# Side-chain fit at a DUF1007 protein interface

The target, a DUF1007 family protein from Gemmobacter, presents a leucine-rich helix beside a patch of aromatic rings, bordered by amides, carboxylates and exposed backbone. A binder must cover the nonpolar surface while leaving these polar groups a partner or access to water. All structures and binding outcomes described here come from computation, not measurement.

Target sequence: MRAVALALAVSLPLPVLAHPHVWIDTGVEVLFDAEGRAEALRLTWVYDDFYSMVLVEERGLDADHDGNATAAETAALQGFDMNWDTGFSGDTYLLSGEAPVPLGPPQDWTAKFEGGRLTSTHLRRIDPALPLTQPLRVQAYDPSFYNAYTIALPPTFTPALPQGCKAEVLAPDATAANEQLLAALAEYGADQDVEADFPAVGANFADELVVTCGAE

Starting design, a 91-residue helical minibinder: MRYRRIMKKFTILYNVFNFLTFKYGFDGEELAPEFRRAYRRFLEYEYEYGEARYSDDNDEDYLEMLLEKMEEILGEMIEVLMEMAEEIQRR

Backbone model:
Amino acid sequence: MRAVALALAVSLPLPVLAHPHVWIDTGVEVLFDAEGRAEALRLTWVYDDFYSMVLVEERGLDADHDGNATAAETAALQGFDMNWDTGFSGDTYLLSGEAPVPLGPPQDWTAKFEGGRLTSTHLRRIDPALPLTQPLRVQAYDPSFYNAYTIALPPTFTPALPQGCKAEVLAPDATAANEQLLAALAEYGADQDVEADFPAVGANFADELVVTCGAE
Amino acid sequence: MRYRRIMKKFTILYNVFNFLTFKYGFDGEELAPEFRRAYRRFLEYEYEYGEARYSDDNDEDYLEMLLEKMEEILGEMIEVLMEMAEEIQRR
């Protein structure tokens, strides 16, 4: 095992056998129709090497331990992360300006294991197709803080980014995000008798793809 | 209801800890070991609560004392997380 796997082995399991933190390098592709409206997103999830190793070993999918799946093993991987519970958002959120836009269920998924990492893709349709009259914003985050996402892969646009549009990935404002977290923690600790959900501060820590059009 | 609320809080605080440690590199900081010590103490009381809950020779005062200890430790965990968040702001 390489240095990363050795570090995880040194991290000894906690007594409760808590779930490992899952780290996902994320890619976003925006698909446009002929009129320049966003009609789908394709998400790429590149799982961290520790989670990838555990999953592949549990399923017996890297028998020669070379960090690459055979063709048969790759076929067995298809859909490994697509069995979503009812109500799961896919940890992906689309907004038009400030207005949430629903995403369809995952479809057309792929998966592979190569270079010691699991990579999956899936398509989420936007129906009706979204005109870019407001900034198109895509966020990736887990409200429960179990999965950690980073939009680390360069965004792509199919067939192309429409004329007059710009795209960028914005990192969260760490100071503002941590200020909101501090307030949430203080409130959560102060009210022992309330059956309170933890405040929804996960969006404040999310990377965001922003597409703006008509920049003049 | 009280026990379920305690465990829900515990789970979220642990997830936040893992997230902050990953995002901001706290693995070697004194705050991460401090959180992990509180985490282990919580699990010891939680285990004792589970053992006592299945025994019909324990009284409700003992079970309540265990829940109070677990809640006290949640408060310690929250304080450490607030210190981690404050440290991140100073960076």
């Amino acid at each position: 095992m390489r240095a990363v796997a050795l570090a995880l082995a040194v991290s000894l399991p906690l007594p409760v056998l808590a779930h490992p933190h899952v780290w996902i390098d994320t890619g976003v592709e925006v698909l446009f129709d002929a009129e320049g409206r966003a009609e789908a997103l394709r998400l790429t999830w590149v799982y961290d090497d520790f989670y990838s190793m555990v999953l592949v070993e549990e399923r017996g999918l890297d028998a020669d331990h070379d960090g690459n799946a055979t063709a048969a093993e790759t076929a067995a991987l298809q859909g490994f992360d697509m069995n979503w519970d009812t109500g799961f958002s896919g940890d992906t959120y689309l907004l038009s300006g400030e207005a949430p836009v629903p995403l369809g269920p995952p479809q057309d998924w792929t998966a592979k294991f190569e270079g010691g990492r699991l990579t999956s893709t899936h398509l989420r349709r936007i129906d009706p197709a979204l005109p870019l009259t407001q900034p198109l914003r895509v966020q990736a985050y887990d409200p429960s803080f179990y999965n950690a996402y980073t939009i680390a892969l360069p965004p792509t646009f199919t067939p192309a980014l429409p004329q007059g549009c710009k795209a960028e990935v914005l990192a969260p404002d760490a100071t503002a995000a941590n200020e909101q977290l501090l307030a949430a923690l203080a409130e959560y600790g102060a009210d022992q008798d309330v059956e309170a959900d933890f405040p929804a501060v996960g969006a404040n820590f999310a990377d965001e793809l922003v597409v703006t059009c008509g920049a003049e | 209801m009280r026990y379920r609320r305690i465990m829900k809080k515990f789970t979220i605080l642990y997830n936040v800890f893992n997230f902050l440690t990953f995002k901001y590199g706290f693995d070697g900081e004194e705050l991460a070991p401090e959180f992990r010590r509180a985490y282990r103490r919580f699990l010891e009381y939680e285990y004792e609560y589970g053992e006592a809950r299945y025994s019909d020779d324990n009284d409700e005062d003992y079970l309540e004392m265990l829940l109070e200890k677990m809640e006290e430790i949640l408060g310690e965990m929250i304080e450490v997380l607030m210190e981690m968040a404050e440290e991140i702001q100073r960076r």

Each variant is built from the incumbent, the best design so far, and compared with it. Replacements are always in the binder and come in pairs, so individual contributions can only be inferred.

## The aromatic patch and its surroundings

K8R+F19M is predicted to be deleterious, and the starting design remains the incumbent. In the binder's first helix, F19 packs against target F145, A148 and F205; methionine keeps the aromatic partners but loses A148. Binder K8 forms a salt bridge with target D197, whereas arginine, despite the same charge, only grazes target Y188 and E195. Either loss could account for the result.

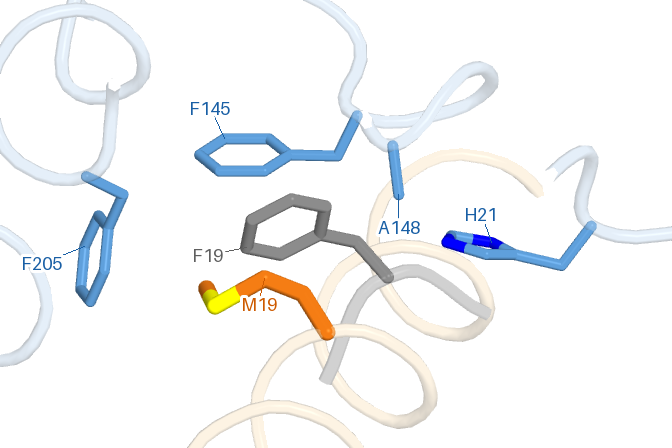
F19M is shown with target H21, F145, A148 and F205, with the old side chain gray, the new one orange and target residues blue. The close-ups each come from a single predicted structure, whose polar contacts are dashed; only those that persist from model to model count as bonds in the text.

With F22G+Q89N, predicted affinity is higher, and this variant becomes the incumbent. At position 89 of the binder's third helix, glutamine only rests against target N178; the shorter asparagine hydrogen-bonds to it and also packs on target T175. Glycine gives up the contacts of binder F22 with target H21 and A148 and scarcely reaches target W23. Binder N18 gains a backbone hydrogen bond with target H21, while binder I88 leaves target N178. The new polar contacts may outweigh the lost packing.

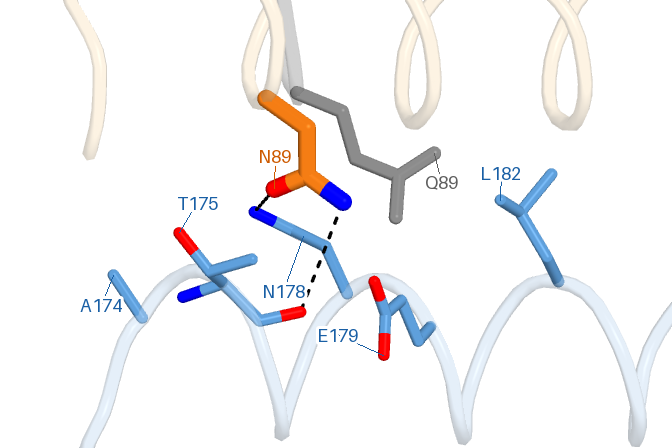
Q89N is shown with target A174, T175, N178, E179 and L182.

N18T+F19M is predicted to destabilize the complex and is not kept. Both binder positions lose their backbone hydrogen bonds with target H21, although threonine still packs against it, and methionine again misses target A148. The pose shifts, bringing binder Y24 onto target A174, which apparently does not compensate.

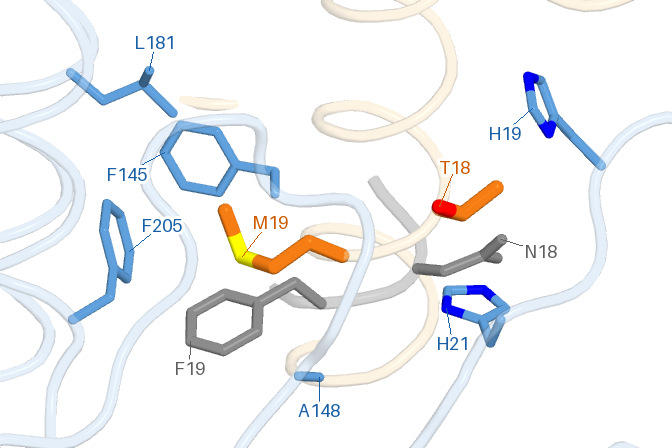
N18T and F19M are shown with target H19, H21, F145, A148, L181 and F205.

## The leucine-rich helix

T11E+A85L is predicted to stabilize the complex and is carried forward. In the binder's third helix, A85 reaches only target L182, while leucine spans target N178, L181 and L182. Position 11 has no steady target contact with either side chain, and binder N18 loses its backbone hydrogen bond with target H21. Fuller burial of the target's leucines is the likeliest source of the gain.

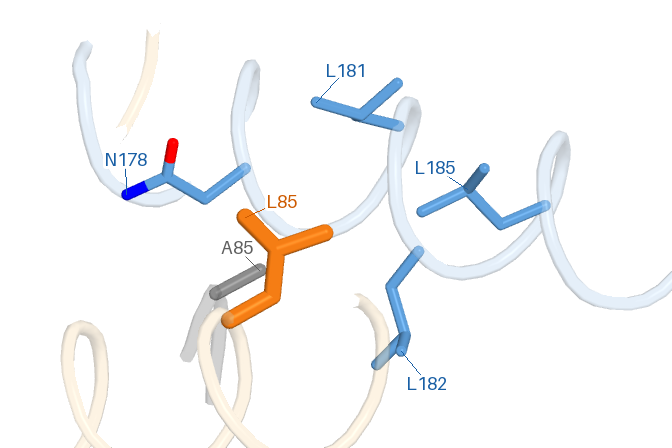
A85L is shown with target N178, L181, L182 and L185.

Predicted affinity is much lower for E46L+M82F, so the incumbent stands. Binder M82 lies across target L182, L185 and A186, but phenylalanine retains only L182, suggesting that a rigid ring follows this surface less well than a flexible chain. Leucine at position 46, previously without a steady contact, just brushes target L12 and L14. Binder Y24 also stops packing on target N178.

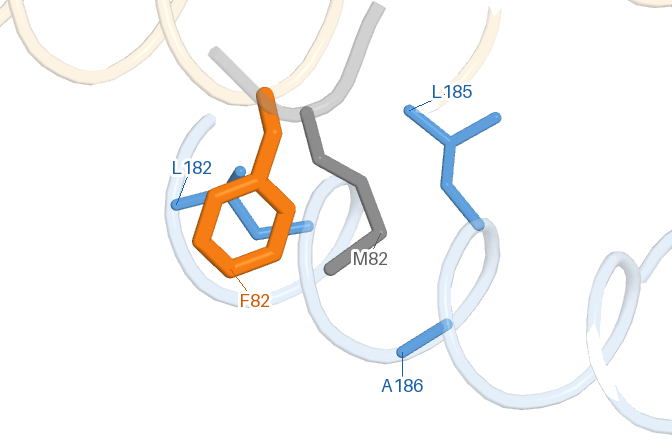
M82F is shown with target L182, L185 and A186.

N15L+L85W is predicted to be strongly deleterious and is discarded. The variant yields no reliable binding pose, so only the incumbent's contacts offer clues. Binder N15 hydrogen-bonds to the backbone of target S144, which a leucine side chain cannot do, and tryptophan may be too bulky for the space that binder L85 fills.

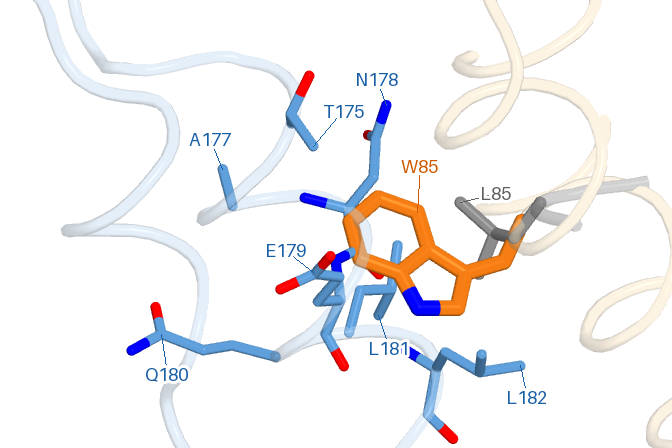
L85W, laid onto the incumbent's pose, is shown with target T175, A177, N178, E179, Q180, L181 and L182.

## The first helix and its flanks

F19M+L43F has lower predicted affinity and is set aside. Methionine gains a backbone hydrogen bond with target H21 but once more lacks target A148. In the binder's second helix, phenylalanine reaches target L17, where L43 has no steady partner. The pose shifts, and binder K23 leaves target F205 while binder N89 loses its hydrogen bond to target N178. The new contacts seem a poor trade for the established ones.

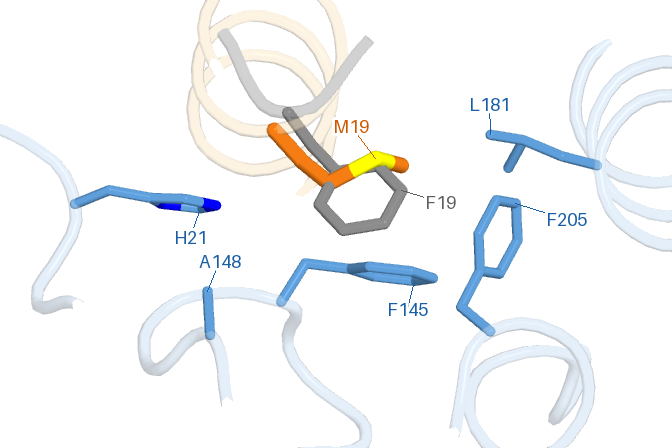
F19M is shown with target H21, F145, A148, L181 and F205.

K9F+Y24H is predicted to destabilize the complex severely, leaving the incumbent in place. Binder K9 packs on target Y188 and hydrogen-bonds to its backbone; phenylalanine keeps the packing and adds target V194 but cannot donate that bond. Binder Y24 packs on and hydrogen-bonds to target N178, which the shorter histidine hardly reaches. The pose moves and binder K23 loses target F205, consistent with the two polar contacts helping to position the helix.

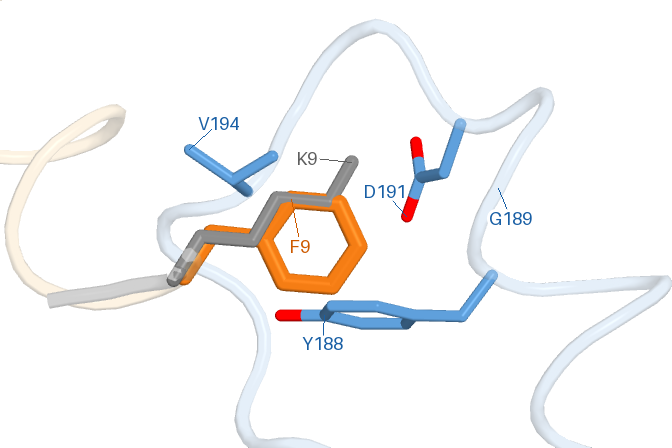
K9F is shown with target Y188, G189, D191 and V194.

M7A+Y47E is predicted to be neutral, and the incumbent is retained. Neither position, in the binder's first and second helices respectively, contacts the target steadily before or after, which may explain why such different side chains are tolerated.

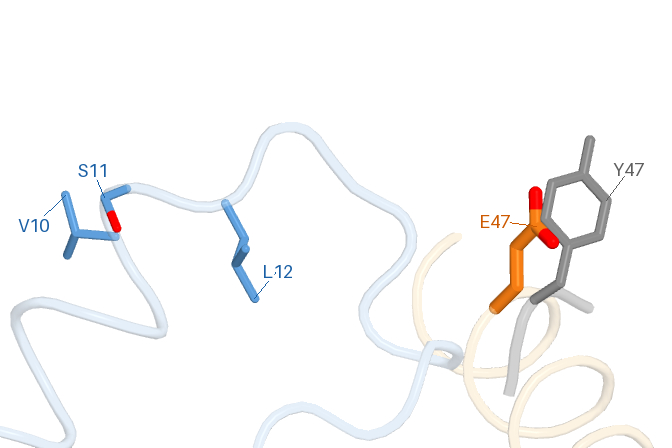
Y47E is shown with target V10, S11 and L12.

For K9E+E11Q, predicted affinity is lower, and neither replacement is adopted. Glutamate at position 9 still packs on target Y188, but its carboxylate cannot donate a hydrogen bond to that backbone. Glutamine at position 11 gains only a glancing contact with target P15 and V16. Both replacements of binder K9 remove the same bond, which supports a role for the lysine's amino group.

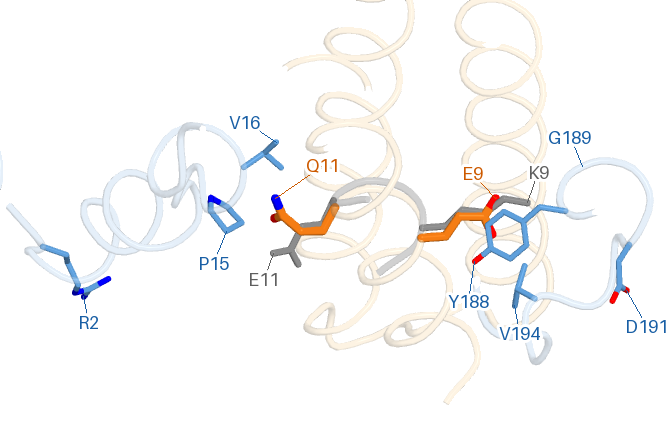
K9E and E11Q are shown with target R2, P15, V16, Y188, G189, D191 and V194.

## The central contacts and the second helix

F19Q+M82Q is predicted to be highly deleterious and is dropped. No dependable pose emerges. In the incumbent, binder F19 covers the target's aromatic patch and binder M82 covers target L182, L185 and A186. Amides at both places would probably lose water on burial without finding enough hydrogen-bond partners.

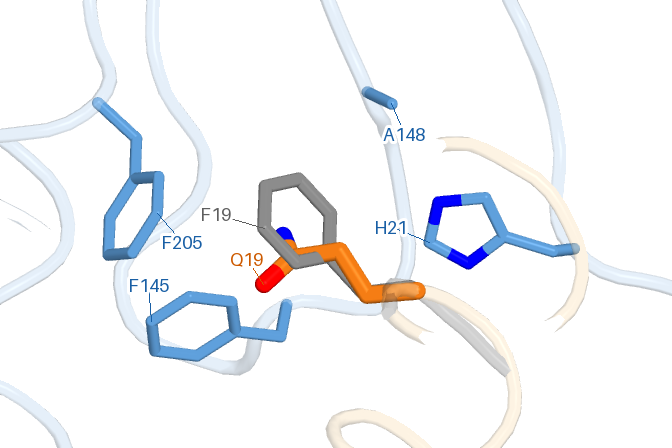
F19Q, laid onto the incumbent's pose, is shown with target H21, F145, A148 and F205.

N15S+Y47M is predicted to destabilize the complex, so the incumbent is unchanged. Like binder N15, serine packs on target F145 and Y146, but it loses the hydrogen bond to the backbone of target S144, perhaps because it is too short. Position 47 still has no steady contact, making the lost bond the more plausible cause.

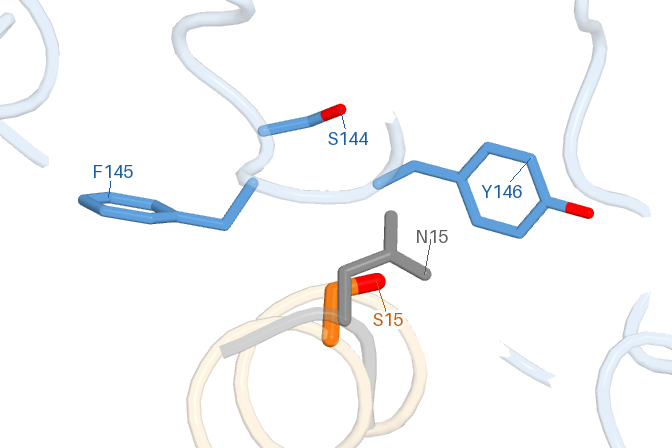
N15S is shown with target S144, F145 and Y146.

Y39R+L81G has far lower predicted affinity and is not retained. Its placement on the target is uncertain. In the incumbent, binder Y39 packs on target P15 and hydrogen-bonds to its backbone, while binder L81 packs on target L185. Arginine exchanges a ring for a charge, and glycine removes a nonpolar side chain and may loosen the binder's third helix.

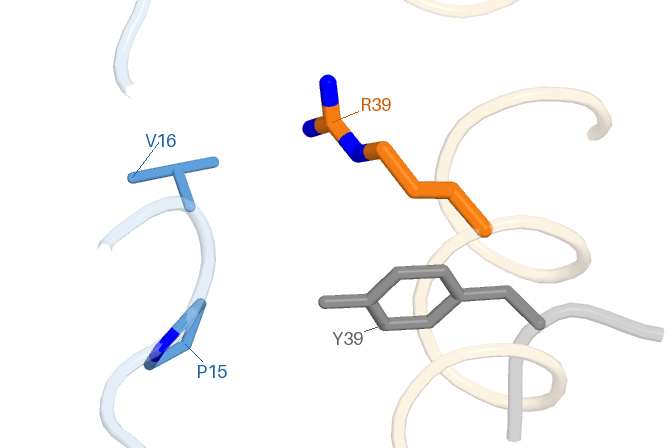
Y39R is shown with target P15 and V16.

F19W+G22Q is predicted to be deleterious, and the incumbent holds. Tryptophan keeps target H21, F145 and F205 but, like methionine, loses target A148. Glutamine adds packing on target H21 and a hydrogen bond to target W23, beyond what glycine offers. However, the pose shifts: binder K8 meets target E195, while binder K23 and Y24 stop packing on target F205 and N178, respectively. The extra bulk may displace the helix.

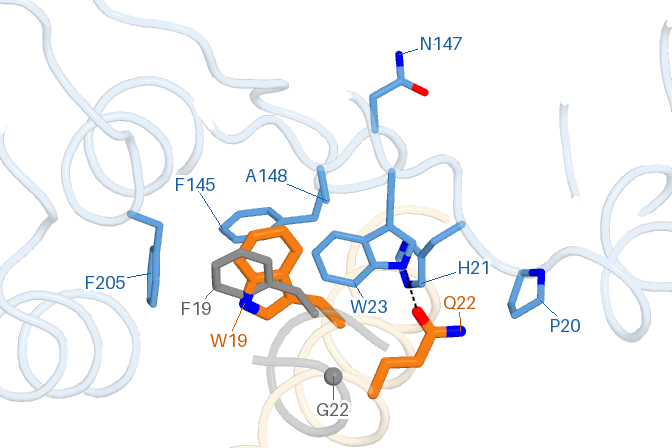
F19W and G22Q are shown with target P20, H21, W23, F145, N147, A148 and F205.

I6L+V16I is predicted to be beneficial and becomes the incumbent. Binder V16 by now packs only on target F145; isoleucine, one carbon larger, also reaches target L181 and F198, restoring contacts present in the starting design. Binder N89 gains a hydrogen bond to target E179. Position 6 has no steady contact in either form, so better filling at position 16 is the likelier explanation.

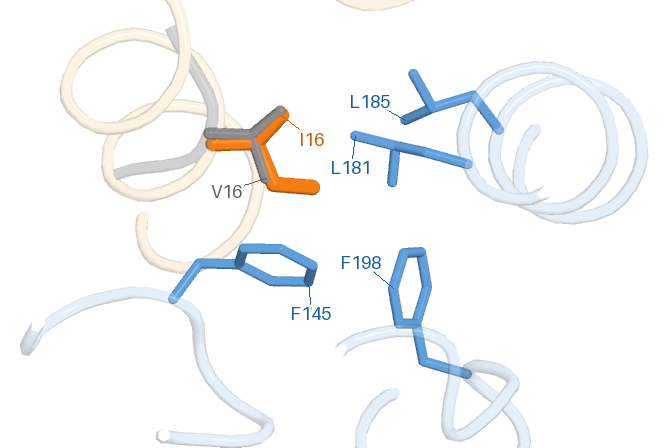
V16I is shown with target F145, L181, L185 and F198.

## The resulting interface

The best design carries I6L+T11E+V16I+F22G+A85L+Q89N. Its predicted affinity is much higher than that of the starting design, and its interface is modelled with confidence.

Final sequence: MRYRRLMKKFEILYNIFNFLTGKYGFDGEELAPEFRRAYRRFLEYEYEYGEARYSDDNDEDYLEMLLEKMEEILGEMIEVLMEMLEEINRR

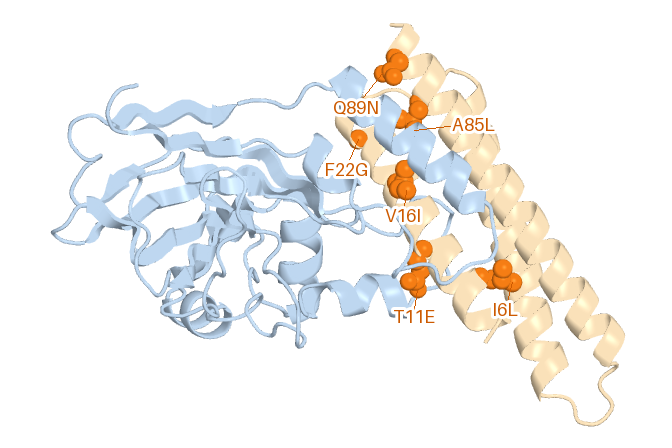
The whole final complex is shown with the target pale blue, the binder pale orange and side chains that differ from the start as orange spheres.

## What this target wants from a binder

The predictions favor closely fitted nonpolar side chains on the binder's first and third helices. Binder F19 covers the aromatic patch through to target A148, and binder I16 links target F145, L181 and F198. Binder L81, M82 and L85 cover the target's helical leucines, supported by binder I78 and E86.

Around this core, the predictions favor hydrogen-bonding side chains of the right reach: binder K9 and N15 for the backbone of target Y188 and S144, binder Y24 for target N178, and binder N89 for target N178 and E179. Glycine is accommodated at binder position 22, and binder positions 7 and 47 appear permissive.

Although no replacement is tested alone, the predictions argue against exchanging binder F19, placing large rings at binder positions 82 or 85, putting amides or glycine in the nonpolar core, and giving up the side chains that bond to the target's backbone.